Binding a minibinder to a bacterial VRR-NUC domain-containing protein

The site on this bacterial VRR-NUC domain-containing protein poses a problem of mixed chemistry. Its helices and loops place nonpolar groups, which favor burial, among lysines and arginines, which need either water or a polar partner. A binder has to accommodate both on one surface.

Target sequence: MKREKAIVRAILAYLNGLPGCAARKRWGGGYGVAGDPDITGCIGGRHFEFEVKRPGQRPTPLQARRIEEWRKAGAVVGVVESLEQARALLAEQGLIEKLPSRSDTSAIAGVYSKRGSVRQASARRTLRRIPPKAI

Starting minibinder, 82 residues: NNLTEEEKSDERFEMIAETMGRKMKPILLKGTDAEKMRKMKKVYEDIAAENADDMDEDQKELLEEMYEGQRDYFIGEILAAQ

Modelled complex:
Amino acid sequence: MKREKAIVRAILAYLNGLPGCAARKRWGGGYGVAGDPDITGCIGGRHFEFEVKRPGQRPTPLQARRIEEWRKAGAVVGVVESLEQARALLAEQGLIEKLPSRSDTSAIAGVYSKRGSVRQASARRTLRRIPPKAI
Amino acid sequence: NNLTEEEKSDERFEMIAETMGRKMKPILLKGTDAEKMRKMKKVYEDIAAENADDMDEDQKELLEEMYEGQRDYFIGEILAAQ
Repeated sequence: MKREKAIVRAILAYLNGLPGCAARKRWGGGYGVAGDPDITGCIGGRHFEFEVKRPGQRPTPLQARRIEEWRKAGAVVGVVESLEQARALLAEQGLIEKLPSRSDTSAIAGVYSKRGSVRQASARRTLRRIPPKAI
Repeated sequence: NNLTEEEKSDERFEMIAETMGRKMKPILLKGTDAEKMRKMKKVYEDIAAENADDMDEDQKELLEEMYEGQRDYFIGEILAAQ
């Protein structure tokens, strides 16, 4: 089971790798508002606030109240268990492009990586094995 | 205060993940689509190999998910541009 701190780190690094995106972990050294989300940031001028949980865990009632406060203020909000869930929240708001499926994108990536020499024309000739799925 | 082994591991992973994100971001700024795909994969592979002994299986999986997330973001941009 992945530790929550590691999930937070991975999501932060992913978000900060996106063009036009800045994200920060909320610093908790005795300063701040109890129950505020773990991740705060902005992408394309739009504020977001994400609470991170391990799969199967739920926000506390206080965390849920903070999420709703941020939502009412206009932020993109959500409880996320993974990078994919964070991506999906941004995509649903039109802040990044929606994707057809992860298996489809893996196949597309494989074609681009195989030759790597020229335009997308080579992509239609080859469908490669999809990388192994994480469990 | 003394850090536990888990806390030391978390700090090392944070640095690894931050480094990958920092190297990934400029790749999307220029080059052909194929060049961008190759560079993202190479950055991931190099970082994963250089730090393999410093990561547990969950951390390795998270690092792969970060690469796949960045890759998938770019594929979404490609498909939207078609």

The binder has three helices. Helix 1 lies along the target from Arg3 to Cys21, helix 2 approaches the region of target Tyr112, and helix 3 spans both areas. All structures and binding outcomes here come from computation, not from measurement. Each trial makes one or more replacements in the template, meaning the best design so far, and is judged against it.

1. The E61D/A80I variant is predicted to lose much of its affinity for the target. In helix 3 of the template, Glu61 forms a salt bridge with target Lys2, and Ala80 rests against target Glu97. The variant cannot be placed reliably on the target. Aspartate may be too short for the lysine, or isoleucine too bulky for its position, but the effects cannot be separated. The starting design remains the template.

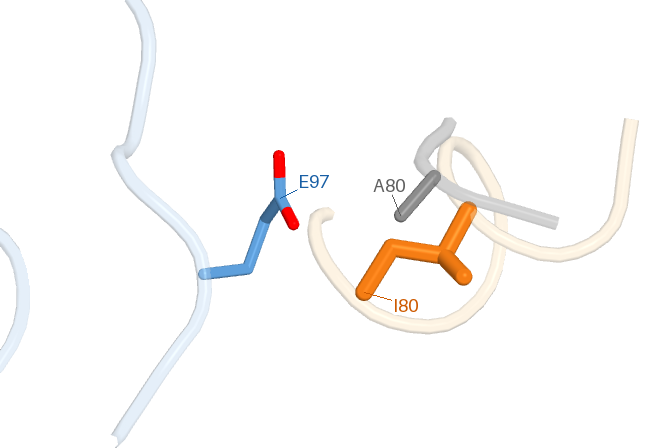
A80I is shown beside target Glu97, with the old side chain gray, the new one orange and the target blue. In every panel, a dashed line is a polar contact in that particular model; a bond that most other predictions lack is treated as absent in the text.

2. I'd call E45S/D72E a winner for predicted binding. Binder position 45, in helix 2, has no lasting contact before or after. In helix 3, Asp72 lies against target Leu99 and Thr105 and hydrogen-bonds to the latter, whereas the longer Glu72 keeps Leu99 and forms a salt bridge with target Arg87. Binder Lys25 also gains target Leu18, while binder Arg71 leaves target Ala109. The extra methylene may improve the fit, though neither replacement is tested alone. Both enter the template.

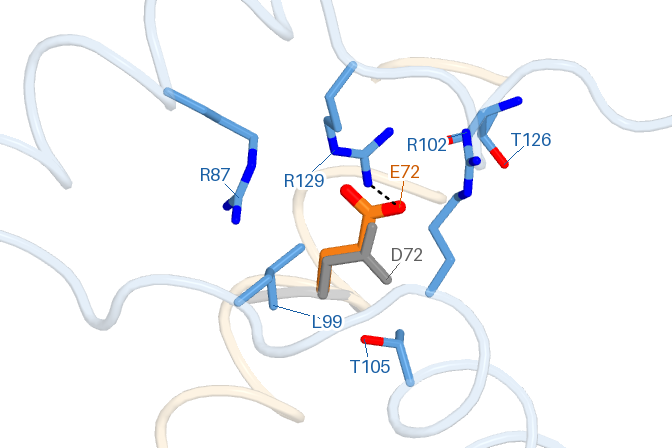
D72E is shown with target Arg87, Leu99, Arg102 and Thr105.

3. My guess, from the prediction, is that L62M/E68D weakens binding. In helix 3, binder Leu62 fits against target Lys2, Ala6, Ile7 and Ala10, of which methionine retains only Ala6. Binder Phe13 also loses target Ala6 and Arg9, and binder Met66 loses target Leu83. Position 68 has no stable partner as either acid. Branched leucine probably fills this surface better than flexible methionine, although E68D may contribute. The template stands.

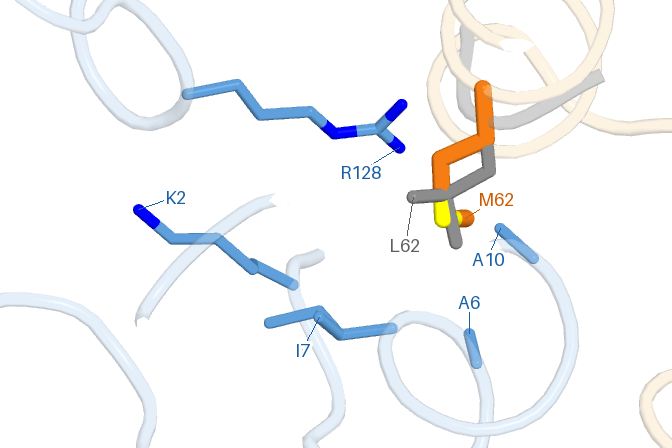
L62M is shown with target Lys2, Ala6, Ile7 and Ala10.

4. Under E6K, predicted affinity goes down sharply. Glu6, early in the template's helix 1, lies against target Arg3 and pairs with its charge. No dependable binding arrangement emerges for the variant, which is discarded. The likely cause is that an attraction becomes a repulsion beside the target's basic amino terminus.

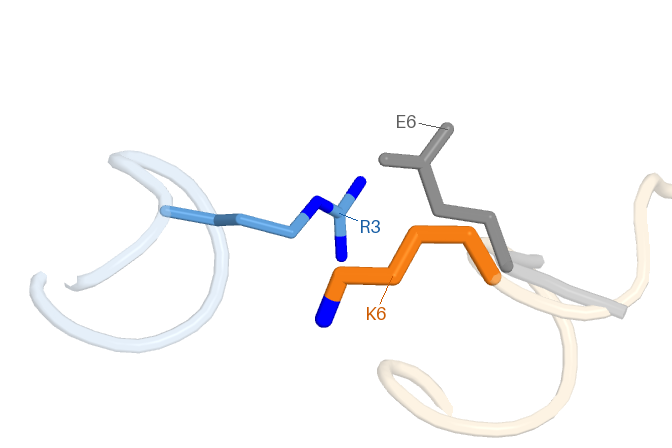
E6K is shown near target Arg3, with the variant laid onto the earlier design's pose.

5. The A17G/E64D variant is expected to bind far more weakly and is set aside. Binder Ala17, in helix 1, grazes target Arg9 and Ala13, while glycine grazes only Ala13. Position 64, in helix 3, has no persistent contact either way. Binder Phe13 loses target Ala6 and Arg9, although binder Gln70 gains packing with target Gly17 and a backbone hydrogen bond links binder Glu72 to target Arg87. Glycine may loosen helix 1, but aspartate is also a poor helix former, so either could be responsible.

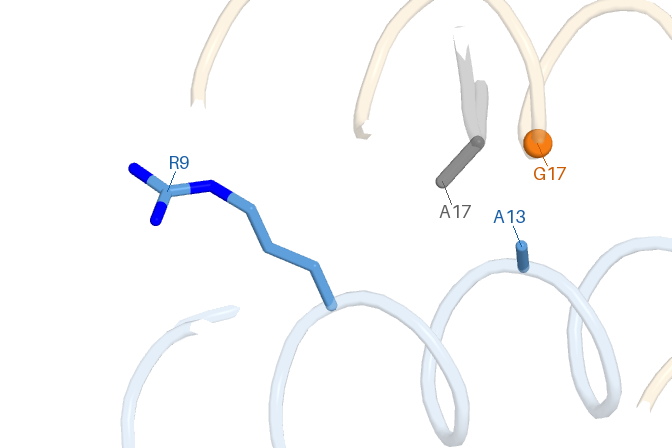
A17G is shown with target Arg9 and Ala13.

6. I'd call E14Q/Y73T a heavy loser for predicted binding. Binder Glu14, in helix 1, forms a salt bridge with target Arg9, and binder Tyr73, in helix 3, covers target Leu18, Pro19 and Ile96. The variant has no credible modelled complex and is dropped. Glutamine removes a charge, and threonine offers much less surface than an aromatic ring. Either loss could account for the result.

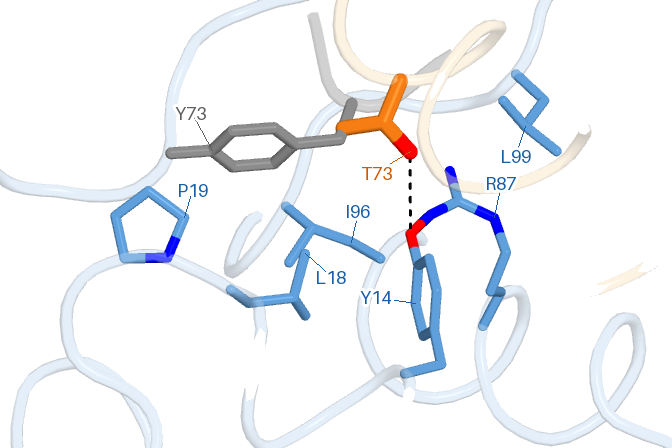
Y73T is shown among target Tyr14, Leu18, Pro19 and Ile96.

7. My guess, following the computation, is that E68K strengthens binding. Neither glutamate nor lysine at this helix 3 position holds a steady contact with the target, and the only contact change is that binder Leu79 leaves target Ile108. The contacts do not explain the gain. Lys68 joins Ser45 and Glu72 in the template.

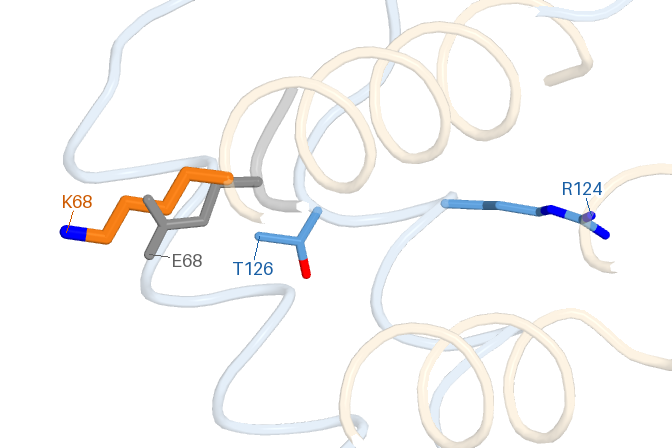
E68K is shown with target Arg124 and Thr126.

8. Under D10W/M24Q, computed affinity falls steeply. In helix 1, binder Asp10 pairs with target Arg3 and touches Lys5, whereas tryptophan lies on target Ala6. Binder Met24 brushes target Gly17, a contact that glutamine lacks. Binder Gln70 gains target Tyr14, but binder Phe13 loses target Ala6, and binder Asp58 and Glu61 lose their packing with target Lys2. Exchanging a small acid for a large ring plausibly disturbs this end of the interface, though M24Q may share the blame. Neither is kept.

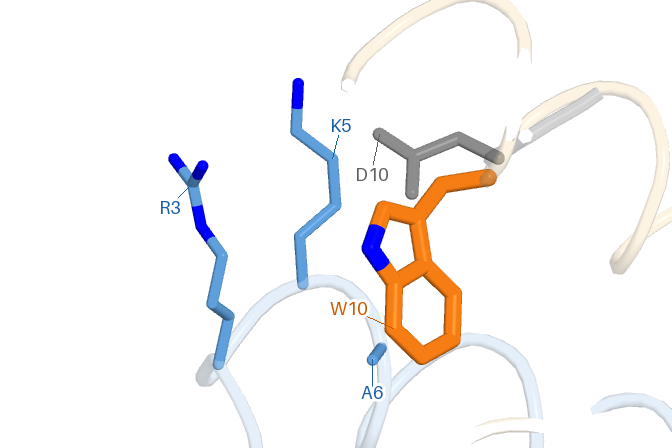
D10W is shown with target Arg3, Lys5 and Ala6.

9. The D58E variant is predicted to lose a great deal of affinity. Binder Asp58, in helix 3, hydrogen-bonds to the backbone of target Met1 and Lys2. Glutamate instead pairs with target Arg3, which loses its salt bridges to binder Glu6 and Asp10. New contacts, including a bridge from binder Asp56 to target Lys2, do not compensate. The charge is unchanged, so length appears decisive, with the shorter acid suiting the target backbone. Asp58 stays.

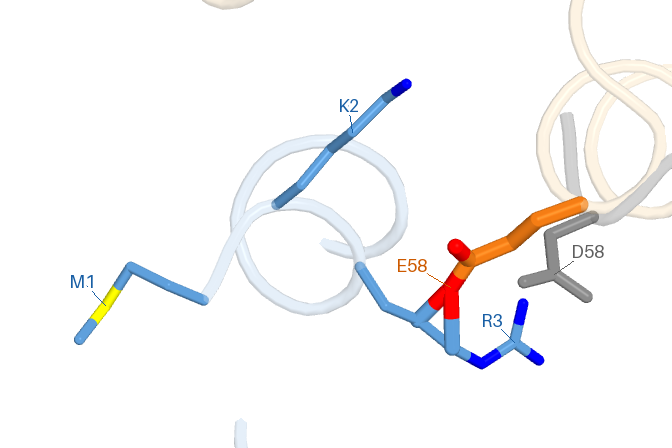
D58E is shown with target Met1, Lys2 and Arg3.

10. I'd call Y73H a loser for modelled binding, by a wide margin. The template's Tyr73 sits on the nonpolar patch of target Leu18, Pro19 and Ile96, and with histidine the binder finds no reliable placement. Histidine is aromatic but smaller and more polar. Consistent with the threonine variant in trial 6, this suggests that the patch needs a broad, largely nonpolar ring. Tyr73 is retained.

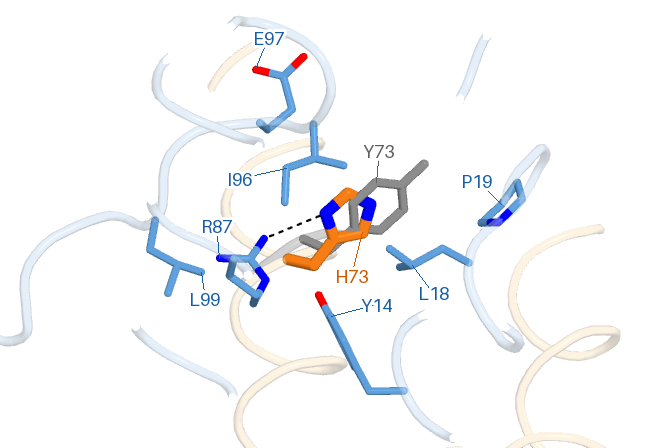
Y73H is shown among target Tyr14, Leu18, Pro19 and Ile96.

11. My expectation is that G21A greatly weakens binding. Binder Gly21, in helix 1, only skims target Ala13 and Gly17. Alanine presses on Ala13, while binder Lys25 and Leu29 lose target Leu18 and Pro19, respectively. The added methyl group seems to act as a wedge between closely set helices, making a local contact at the expense of others farther along. The template keeps glycine.

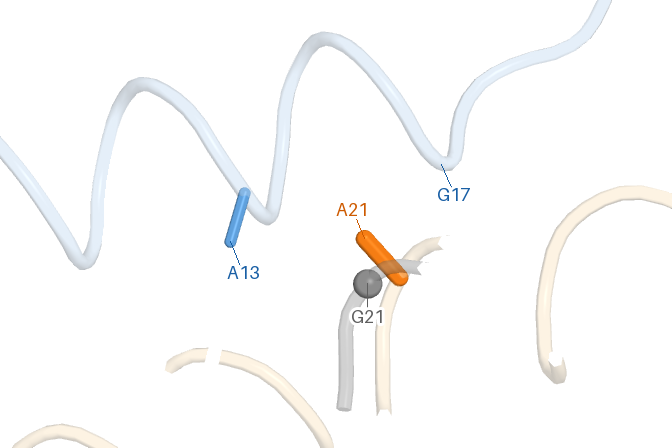
G21A is shown opposite target Ala13 and Gly17.

12. Under G76K, predicted affinity drops severely. Binder Gly76, in helix 3, makes only glancing contact with target Glu97 and Leu99. Lysine could in principle pair with that glutamate, but the variant yields no trustworthy complex and is rejected. The helix probably passes too close to the target to admit a long side chain, so sparse contact at a glycine need not mean spare room.

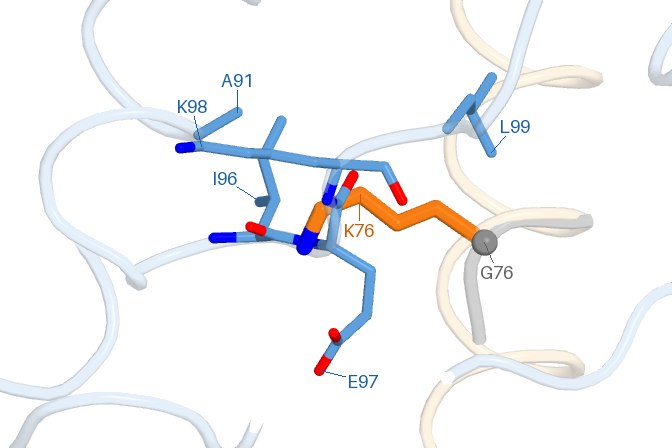
G76K is shown near target Ile96, Glu97, Lys98 and Leu99, with the variant laid onto the earlier design's pose.

13. The E61R variant is predicted to bind far less tightly. Binder Glu61 lies along target Lys2 and forms a salt bridge with it, whereas arginine finds no lasting partner. Its helix 3 neighbors Asp58 and Leu62 also lose their packing with that lysine. Charge reversal probably repels a side chain on which several binder residues rely. The template is unchanged.

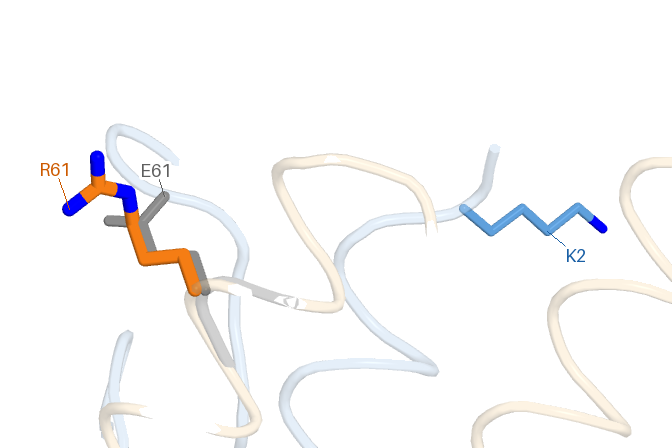
E61R is shown beside target Lys2.

14. I'd call F13S/I75M a major loser for computed binding. Binder Phe13, in helix 1, covers target Ala6, and binder Ile75, in helix 3, meets target Thr105 and Ile108. Neither new residue keeps a stable contact. Binder Asp58 and Leu62 also lose packing near the target's amino terminus, and new polar contacts from binder Asp10 and Gln70 do not offset the damage. Reduced nonpolar burial is a likely cause, but it cannot be assigned to one replacement. Both are dropped.

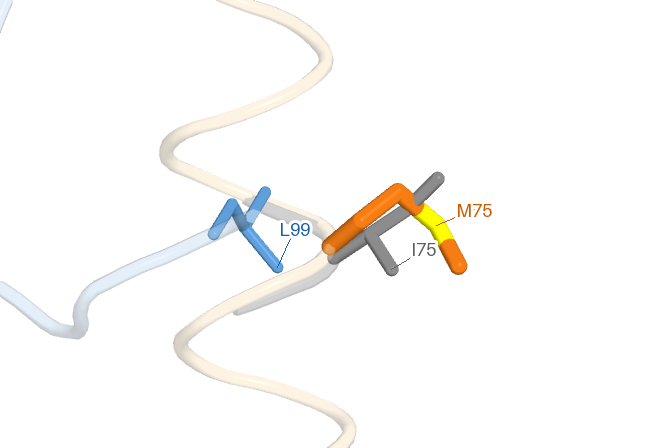
I75M is shown with target Leu99, with the old binder laid onto the new pose.

15. My guess, on the modelling, is that Q70H strengthens binding. In helix 3, binder Gln70 hydrogen-bonds to the backbone of target Gly17. Histidine bonds instead to the backbone of target Tyr14 and lies against Tyr14 and Gly17. Binder Met66 gains target Tyr14, binder Leu79 regains target Ile108, and binder Asp33 adds a hydrogen bond to target Tyr112. The imidazole ring probably helps by combining hydrogen bonding with a flat packing surface. His70 enters the template.

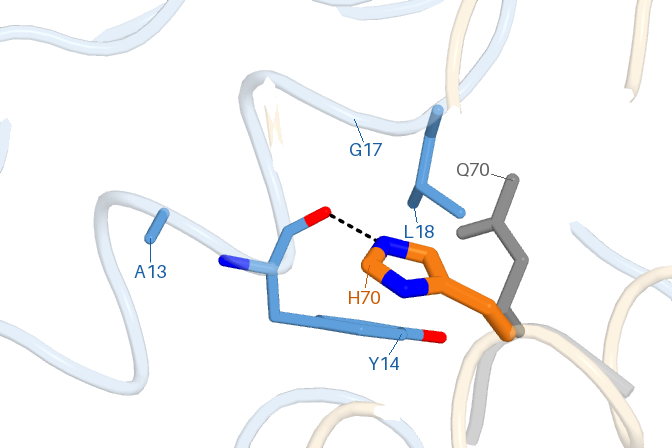
Q70H is shown with target Ala13, Tyr14, Gly17 and Leu18.

16. Under E72I, predicted affinity holds about steady. Binder Glu72 now forms salt bridges with target Arg87 and Arg102 and lies against Leu99 and Arg102. Isoleucine gives up the charge pairing but rests on Arg87 and Leu99, while binder Asp33 loses its hydrogen bond to target Tyr112. Nonpolar contact can apparently stand in for these salt bridges, perhaps because pairing charges carries a cost in lost hydration. With no gain, the template keeps Glu72.

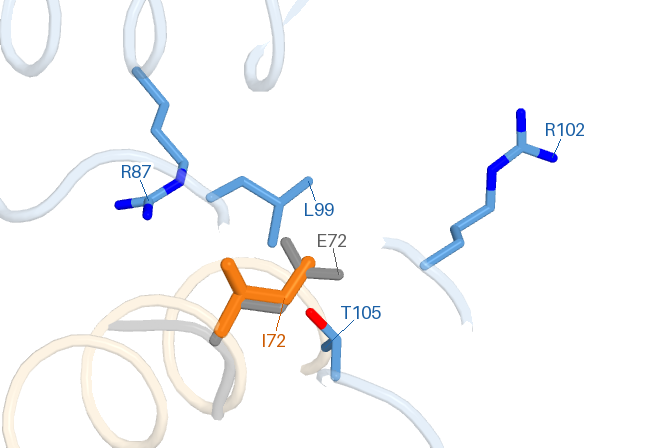
E72I is shown with target Arg87, Leu99, Arg102 and Thr105.

17. The I78D variant is expected to lose much of its affinity. Binder Ile78, late in helix 3, leans on target Tyr112, whereas aspartate has no steady partner. The binder shifts: its Asp33 leaves target Tyr112, its His70 leaves target Gly17, and its Lys25 and Tyr73 pick up new contacts. A carboxylate is presumably a poor substitute for hydrocarbon against the tyrosine ring. Ile78 stays.

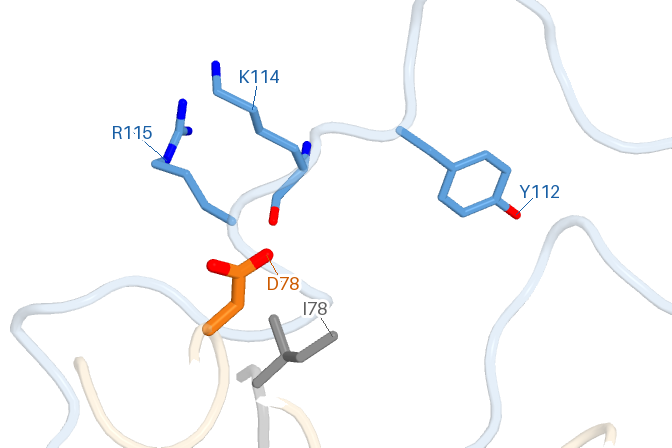
I78D is shown with target Tyr112, Lys114 and Arg115.

18. I'd call G21Y a severe loser for predicted binding. The template's Gly21 lightly touches target Ala13, Asn16 and Gly17, and the tyrosine variant settles into no convincing complex. As with alanine in trial 11, the simplest inference is that helix 1 has no room for a side chain here. The replacement is not adopted.

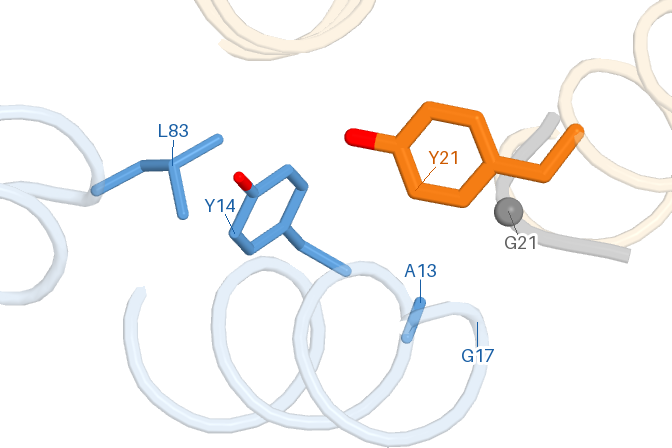
G21Y is shown with target Ala13, Tyr14, Gly17 and Leu83.

The best design is the template established in trial 15. It carries E45S/E68K/Q70H/D72E, has a confidently modelled interface, and is predicted to bind far better than the starting design.

Final sequence: NNLTEEEKSDERFEMIAETMGRKMKPILLKGTDAEKMRKMKKVYSDIAAENADDMDEDQKELLEEMYKGHREYFIGEILAAQ

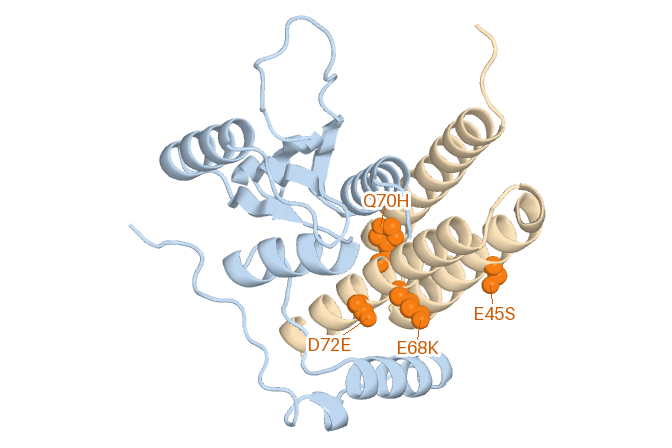
The whole final complex is shown with the target pale blue, the binder pale orange and the side chains that differ from the start as orange spheres.

The predictions favor a binder that meets the target's basic amino-terminal region with acids. Single replacements support binder Glu6 near target Arg3, Glu61 beside target Lys2, and the short Asp58 at the start of the target chain. Binder Asp10 and Glu14 fit the same pattern, though their evidence comes from paired replacements.

On the uncharged surfaces, the predictions favor a broad aromatic ring at binder position 73, a hydrophobic side chain at 78 against target Tyr112, and histidine at 70 for both packing and a backbone hydrogen bond. Binder Phe13, Leu62 and Ile75 appear useful as well, with less certainty. Position 72 accepts glutamate or isoleucine, and lysine is preferred to glutamate at 68 for no evident structural reason.

The predictions disfavor adding side chains at binder Gly21 and Gly76, placing positive charge opposite target Lys2 and Arg3, lengthening binder Asp58, and exchanging the main packing residues for smaller, more polar ones.